Engineer: The target is a DUF6911 family protein from Pseudomonadota, possibly just one domain of it: MKFLLSWVIEDKGGHTYSFNWDFLKNLLINLKNSRGSITLSIIDRETGITSLQTQAENNNYLLTLEDETEDEIDIKSYFNELGEQGQIEILGDYWDKRQVTNDYSMILDMFSQYYLTGDINRDYIK

The starting design is an antibody Fv, with each chain numbered sequentially: VH: EVQLQQSGAELVKPGASVKLSCKASGYFFTSFHMHWVKQRPGRGLEWIGRIITLFGIAKYNEKFKSKATLTVDKPSSTAYMQLSSLTSEDSAVYYCARVGPSPYSYYSYWGQGTTLTVSS VL: QAVVTQESALTTSPGETVTLTCRSSTGAINDGDKANWVQEKPDHLFTGLIGGFGIRLPGVPARFSGSLIGNKAALTITGAQTEDEAIYFCALTTLKYTVFGGGTKLTVL

Predicted structure:
């Protein structure tokens, strides 16, 4: 698997094709109590690019998995069916509150799974 | 506040090319895709294509593959669409629209449109 | 290639409930088609109304709602107002492309 890691935290960002887990984990730590996004993409799949992304503001986290193929885009996100209904603004856009989690360790775990295996536990996303 | 500011109206001759711009502000440019849409009077909306801003990778409606070229400049948070070999059929209003990874927020924000007139 | 079909025009009155519909040539519209709704007001003013799964976008009045009804996507305006006179477009994510409907001109008399 070949990765591209990209990020913006507050007003500073970057990207790299070469990193280890500790580098990615430190970006995720820096995202706590901050605003920004971190995207980890697998760029050498035969069918297209897959990307795991978190977007965060004030310890509210979104988690999305995008599967870009030649024919279509499929985007799934964290969703808690039992959560409070309503809308919340994250990074200048509005989202269903049920897509938002404050569970940082779940976010970290999903990125660890994706980094190690190229996939995540699909029970958390719709 | 999310804003998409498009370049001004263009008057061009047939056979020329034009490059339209869409400057984004108020959000992280590479966290969203940019779509381009054509509107002719009385003809509704036609999807031209989209660009994955992070990678600069575009996908086109087949109708527009030989007409449009989508690019981005990440440092300036600006998306571009070049239209080539212009004809009177290209006279229209062209919009950029932000499309995010959230399935709940598709087409939430649009630019003001750029009017292109191709004089015959 | 999918064709998305909408009513060309509908007329309603202030305070009435009106429903606009959106149909796909390839079959029933479901949650995977991610139907959205956008409004065009005079001078090419486009704003998003309804995102996927019928979610009302920020700043959109509560009288607007999106749903799936039978095989179609629907935009319902409960208690229409004179400022709701506009053109309304449905957009679907198809197998290959985003497809817009032809738009519905809503007149509020």
């Amino acid at each position: 698997m070949k990765f591209l890691l990209s990020w913006v935290i507050e007003d500073k960002g970057g990207h790299t094709y070469s990193f280890n887990w500790d580098f990615l984990k430190n970006l995720l730590i820096n995202l706590k109590n901050s605003r920004g996004s971190i995207t980890l993409s697998i760029i050498d799949r035969e069918t297209g690019i897959t990307s795991l992304q978190t977007q965060a503001e004030n310890n509210n986290y979104l988690l999305t998995l995008e599967d870009e193929t030649e024919d279509e885009i499929d985007i799934k996100s964290y969703f808690n069916e039992l959560g409070e209904q309503g809308q919340i603004e994250i990074l200048g856009d509005y989202w269903d509150k049920r897509q938002v989690t404050n569970d940082y360790s779940m976010i970290l775990d999903m990125f660890s799974q994706y980094y190690l295996t190229g996939d995540i536990n699909r029970d958390y996303i719709k | 506040e999310v804003q998409l500011q498009q370049s001004g109206a263009e008057l061009v001759k047939p056979g020329a090319s034009v490059k339209l711009s869409c400057k984004a502000s108020g959000y992280f440019f590479t966290s969203f895709h940019m779509h381009w849409v054509k509107q002719r009077p009385g003809r509704g909306l036609e999807w031209i294509g989209r660009i994955i801003t992070l990678f600069g990778i575009a996908k086109y409606n087949e109708k527009f593959k030989s007409k449009a070229t989508l690019t981005v400049d990440k440092p300036s948070s600006t998306a571009y669409m070049q239209l080539s070999s212009l004809t009177s059929e290209d006279s229209a209003v062209y919009y950029c629209a932000r499309v995010g990874p959230s399935p709940y927020s598709y087409y939430s924000y649009w630019g003001q449109g750029t009017t292109l007139t191709v004089s015959s | 290639q999918a064709v998305v079909t909408q009513e060309s025009a509908l007329t309603t009155s202030p305070g009435e409930t009106v429903t606009l519909t959106c149909r796909s040539s390839t079959g029933a519209i479901n949650d995977g088609d991610k139907a959205n709704w956008v409004q065009e007001k005079p001078d090419h003013l486009f704003t998003g109304l309804i995102g996927g799964f019928g979610i009302r976008l920020p700043g959109v009045p509560a009288r607007f709602s999106g749903s799936l009804i039978g095989n179609k996507a629907a935009l319902t305006i409960t208690g229409a107002q004179t400022e709701d006179e506009a053109i309304y477009f449905c957009a679907l994510t198809t197998l290959k492309y985003t497809v817009f409907g032809g738009g519905t001109k809503l007149t509020v008399l």

How does it sit on the target?

Analyst: It has no reliable placement. All structures and binding effects here are computed rather than measured, so they may be mistaken. Each substitution is made on the running best and compared with it.

Engineer: Is heavy-chain Y109G, in CDR-H3, a neutral change for predicted binding?

Analyst: No, it's predicted to be detrimental. Glycine removes the aromatic ring and makes the backbone more flexible, but neither version settles on the target, so contacts can't explain the loss. The starting design remains the running best.

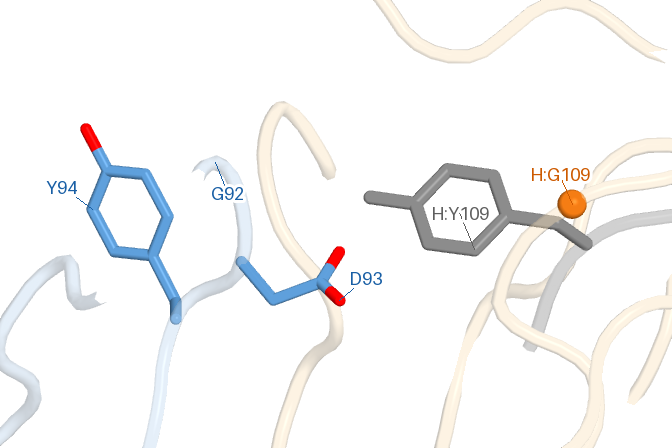
Heavy-chain Y109G near target G92, D93 and Y94, with the old side chain in gray, the new one in orange and target residues in blue. The close-ups each come from a single predicted structure, whose polar contacts are dashed; the text goes by what most predictions agree on, which may be fewer bonds.

Engineer: Does heavy-chain I52N, in CDR-H2, strengthen binding?

Analyst: Yes, it's predicted to. With isoleucine there is no dependable pose, whereas asparagine hydrogen-bonds to target E68, on a strand. A small amide that can donate a hydrogen bond probably suits this acidic spot better than a hydrocarbon does. This becomes the running best.

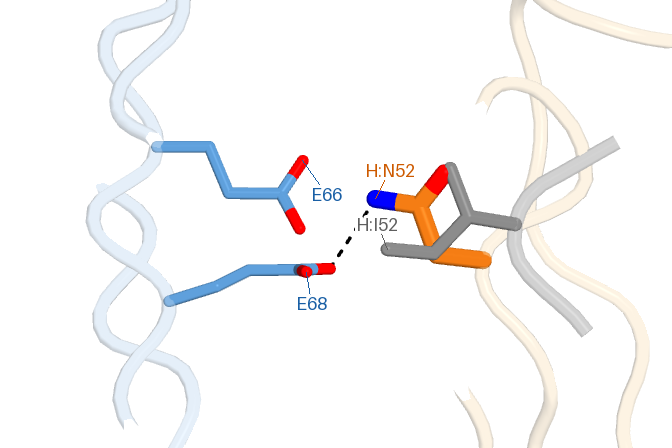
Heavy-chain I52N with target E66 and E68.

Engineer: Does heavy-chain S31N, in CDR-H1, disrupt association with the target?

Analyst: Yes, the predicted disruption is large. Serine hydrogen-bonds to target S37, and with asparagine the binder no longer finds a convincing position. The short hydroxyl may fit against that strand where a larger amide cannot. S31 stays.

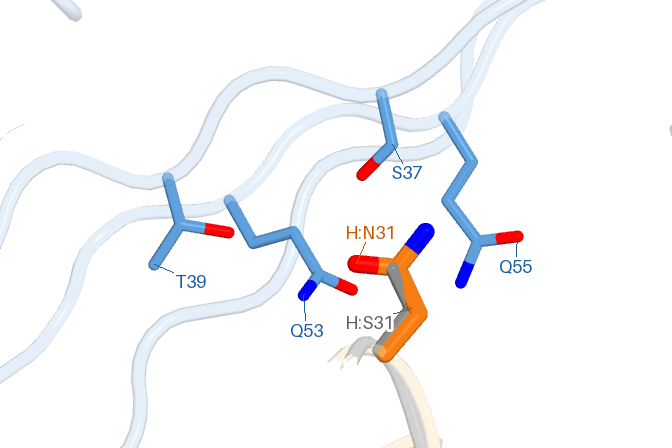
Heavy-chain S31N laid onto the earlier design's pose, with target S37, T39, Q53 and Q55.

Engineer: Is the heavy-chain N52K variant predicted to be the better binder?

Analyst: No, it's predicted to be far worse. Asparagine has its hydrogen bond to target E68, while the lysine variant has no trustworthy pose. A positive charge looks attractive beside a glutamate, but lysine may be too long for the space. We keep N52.

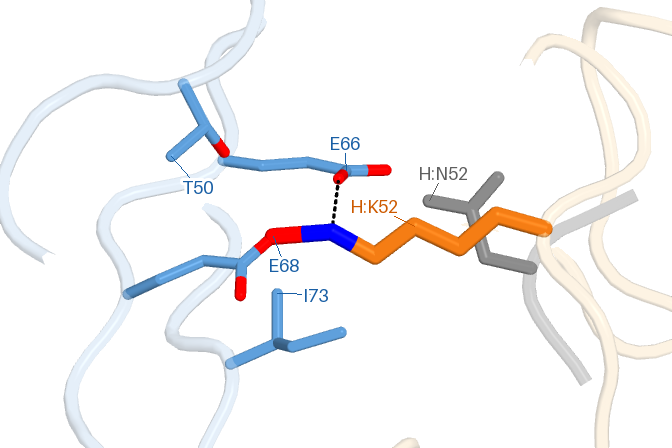
Heavy-chain N52K with target T50, E66, E68 and I73.

Engineer: Is light-chain L95Y, in CDR-L3, neutral as far as binding goes?

Analyst: No, the prediction is that it hurts. The leucine's backbone hydrogen-bonds to the backbone of target I73, on a strand. Tyrosine loses that bond and only grazes target D71 and E72 in the adjoining loop. Side chains can affect backbone pairing, and the bulky ring plausibly holds the two apart. L95 stays.

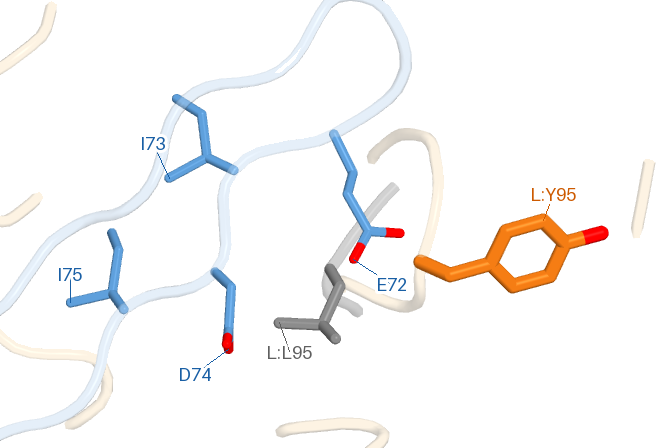
Light-chain L95Y with target E72, I73, D74 and I75.

Engineer: Does heavy-chain F28T, in CDR-H1, make binding stronger?

Analyst: No, predicted binding gets much weaker. The phenylalanine rests against target V8, G36, S37 and L91, a largely nonpolar patch. With threonine the placement becomes uncertain, which suggests the ring is an anchor that a small polar side chain can't replace. The running best is unchanged.

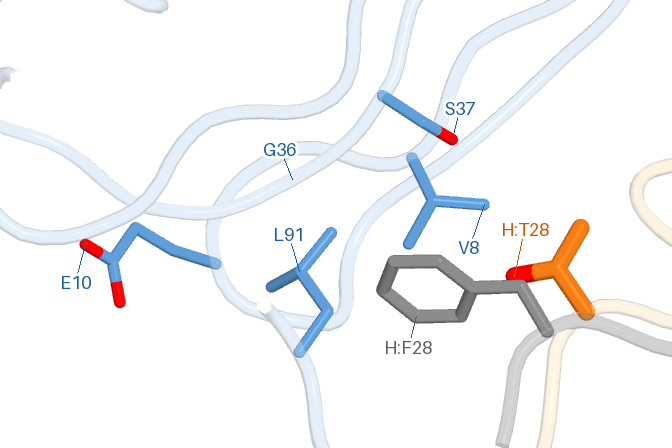
Heavy-chain F28T with target V8, E10, G36, S37 and L91.

Engineer: Does light-chain Y97E, in CDR-L3, disrupt association?

Analyst: No, association is predicted to be strongly promoted. Neither tyrosine nor glutamate makes lasting contact with the target, so the effect appears indirect. Elsewhere, light-chain K96 gains a salt bridge to target D71, and light-chain I55 comes to lie against target F79. Glutamate may help arrange its own loop, though the contacts don't show how. The running best now carries heavy-chain I52N and light-chain Y97E.

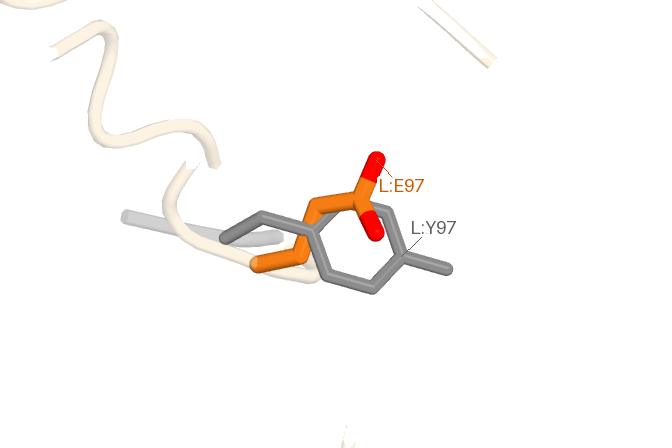
Light-chain Y97E, with no target residue close enough to be drawn.

Engineer: Is light-chain K96Y, next door, predicted to give the better binder?

Analyst: No, it's predicted to be much worse. Lysine lies along target D71 and E72 and forms the salt bridge with D71. Tyrosine keeps only the packing against E72. This acidic target loop seems to favor a flexible, positively charged partner over a neutral ring, so K96 stays.

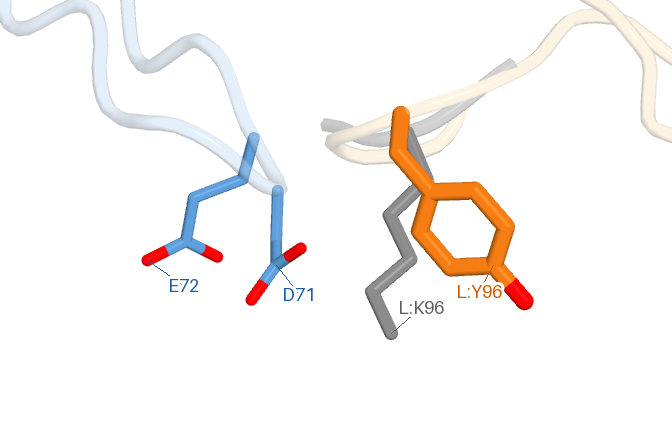
Light-chain K96Y with target D71 and E72.

Engineer: On this running best, is heavy-chain S31N a neutral change?

Analyst: No, it's predicted to be very detrimental here too. Serine hydrogen-bonds to target S37 and touches target Q55. Asparagine instead hydrogen-bonds to target Q53 and Q55, packing against Q53, and the pose shifts.

Heavy-chain S102, P103 and Y104 pick up contacts with target W95, S77 and K126, respectively. But heavy-chain R50 loses its salt bridge to target E68 and its packing on target I73, and heavy-chain N52 loses its bond to E68. The new local bonds apparently don't pay for dislodging CDR-H2. We keep serine.

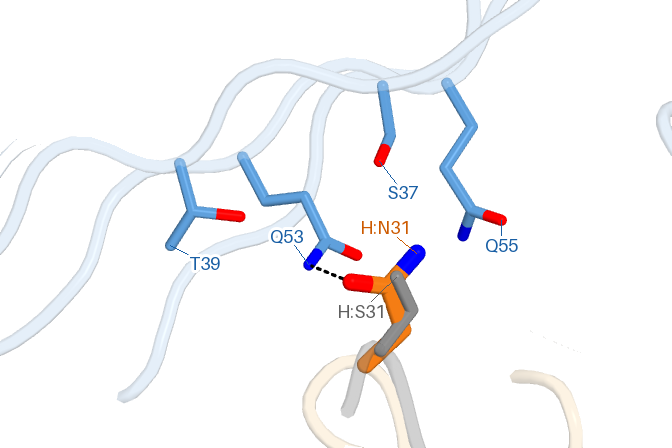
Heavy-chain S31N with target S37, T39, Q53 and Q55.

Engineer: Does heavy-chain N52R strengthen binding?

Analyst: No, binding is expected to weaken sharply. The hydrogen bond from asparagine to target E68 gives way to a complex with no settled arrangement. Arginine, like lysine, is long and positive, so size and geometry probably matter more here than opposite charge. N52 stays.

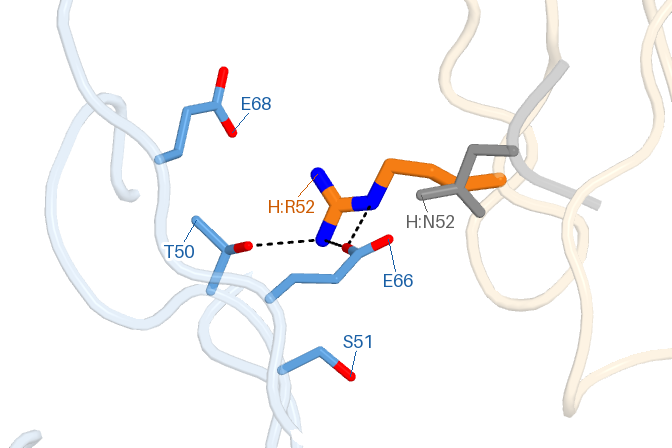
Heavy-chain N52R with target T50, S51, E66 and E68.

Engineer: Does heavy-chain L54F, in CDR-H2, disrupt association?

Analyst: Yes, severely, according to the prediction. Leucine sits against target T39, whereas phenylalanine reaches target L4 and S6. Light-chain I55 gains contact with target D96, but hydrogen bonds are lost from heavy-chain S31 to target S37 and from heavy-chain Y109 to target D93. The larger ring may nudge the binder out of alignment with these strands. The running best keeps L54.

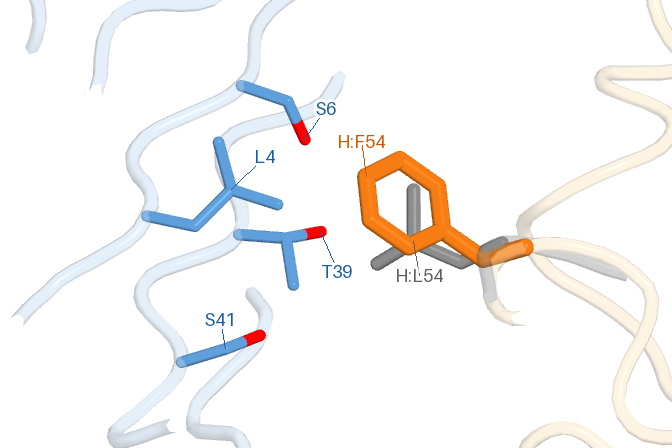
Heavy-chain L54F with target L4, S6, T39 and S41.

Engineer: With light-chain Y97E in place, is the heavy-chain N52K variant predicted to be the better binder?

Analyst: No, it's again predicted to be far worse. Replacing the asparagine that bonds to target E68 leaves the pose unresolved. The light-chain gain doesn't rescue lysine, which is consistent with a local problem of fit. We keep N52.

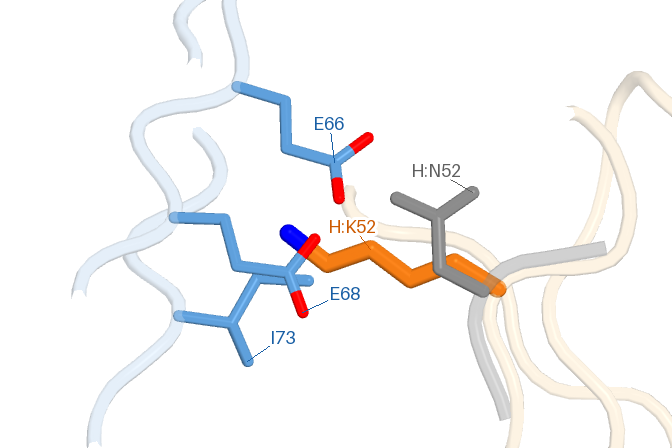
Heavy-chain N52K laid onto the earlier design's pose, with target E66, E68 and I73.

Engineer: Is heavy-chain P103E, in CDR-H3, neutral for binding?

Analyst: No, it carries a large predicted penalty. Proline nestles against target I75 and K76. Glutamate still touches I75 but brings its negative charge close to target D74, and the salt bridge from light-chain K96 to target D71 disappears. Repulsion is a likely cause, and losing proline's rigidity may add to it. P103 stays.

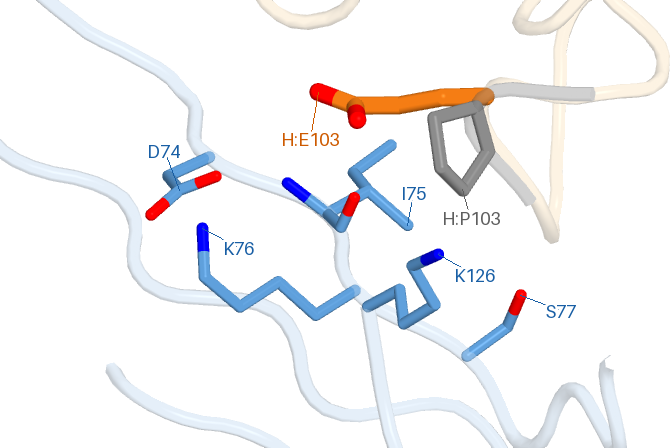
Heavy-chain P103E with target D74, I75, K76, S77 and K126.

Engineer: Does heavy-chain G100T, also in CDR-H3, strengthen binding?

Analyst: Yes, predicted binding improves. Glycine hardly reaches target W95, while threonine packs against it. Heavy-chain F32 moves from W95 to target D93, heavy-chain P103 gains target S77, and heavy-chain Y106 hydrogen-bonds to the backbone of target Y94. In exchange, heavy-chain Y109 loses its bond to D93, and light-chain I55 leaves target F79. Threonine probably fills a gap beside the tryptophan and may steady the loop. This becomes the running best.

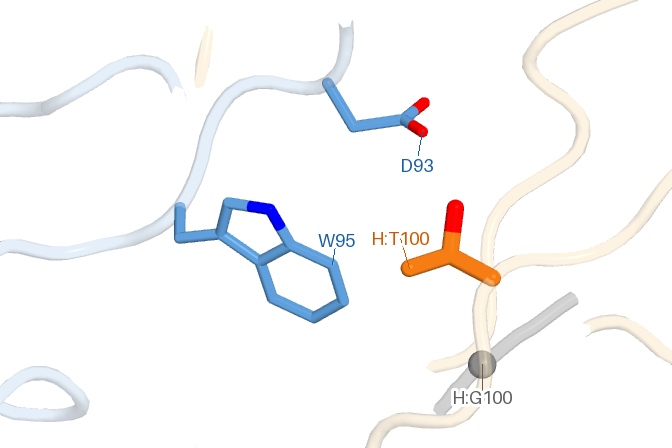
Heavy-chain G100T with target D93 and W95.

Engineer: Which design is best overall?

Analyst: The one with heavy-chain I52N and G100T and light-chain Y97E. It's predicted to bind far better than the start, with a confidently modelled interface: VH: EVQLQQSGAELVKPGASVKLSCKASGYFFTSFHMHWVKQRPGRGLEWIGRINTLFGIAKYNEKFKSKATLTVDKPSSTAYMQLSSLTSEDSAVYYCARVTPSPYSYYSYWGQGTTLTVSS VL: QAVVTQESALTTSPGETVTLTCRSSTGAINDGDKANWVQEKPDHLFTGLIGGFGIRLPGVPARFSGSLIGNKAALTITGAQTEDEAIYFCALTTLKETVFGGGTKLTVL

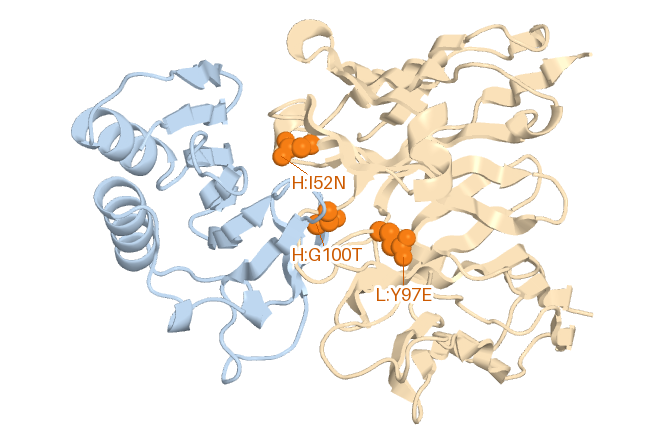
The whole final complex, with the target in pale blue, the binder in pale orange and the side chains that differ from the start as orange spheres.

Engineer: So what does this target want from a binder?

Analyst: The predictions favor nonpolar anchors alongside closely fitted polar contacts. Heavy-chain F28 supplies a ring for the patch around target V8 and L91, and heavy-chain S31 a small hydroxyl for target S37. Heavy-chain T100 and P103 provide compact packing on target W95 and I75 to S77, respectively.

The acidic stretch from target E66 to D74 favors hydrogen-bond donors and well-placed positive charges. In the final model, heavy-chain N52 bonds to both E66 and E68. Light-chain L95 allows backbone pairing with target I73, and lysine is preferred to tyrosine at light-chain 96, although its final contact is packing on target E72, without the earlier salt bridge. Glutamate at light-chain 97 seems to help indirectly.

Other final contacts go untested by substitution, including salt bridges from heavy-chain K59 to target E68 and from heavy-chain R98 to target D93. The same holds for heavy-chain F55 against target L4, I43 and I49, and for CDR-L2 against target F79, Y94 and D96.

The predictions argue against long positive side chains at heavy-chain 52, asparagine at heavy-chain 31, and bulky rings at heavy-chain 54 or light-chain 95. They also disfavor trading the ring at heavy-chain 28 for a small polar group, or putting a negative charge at heavy-chain 103, beside target D74.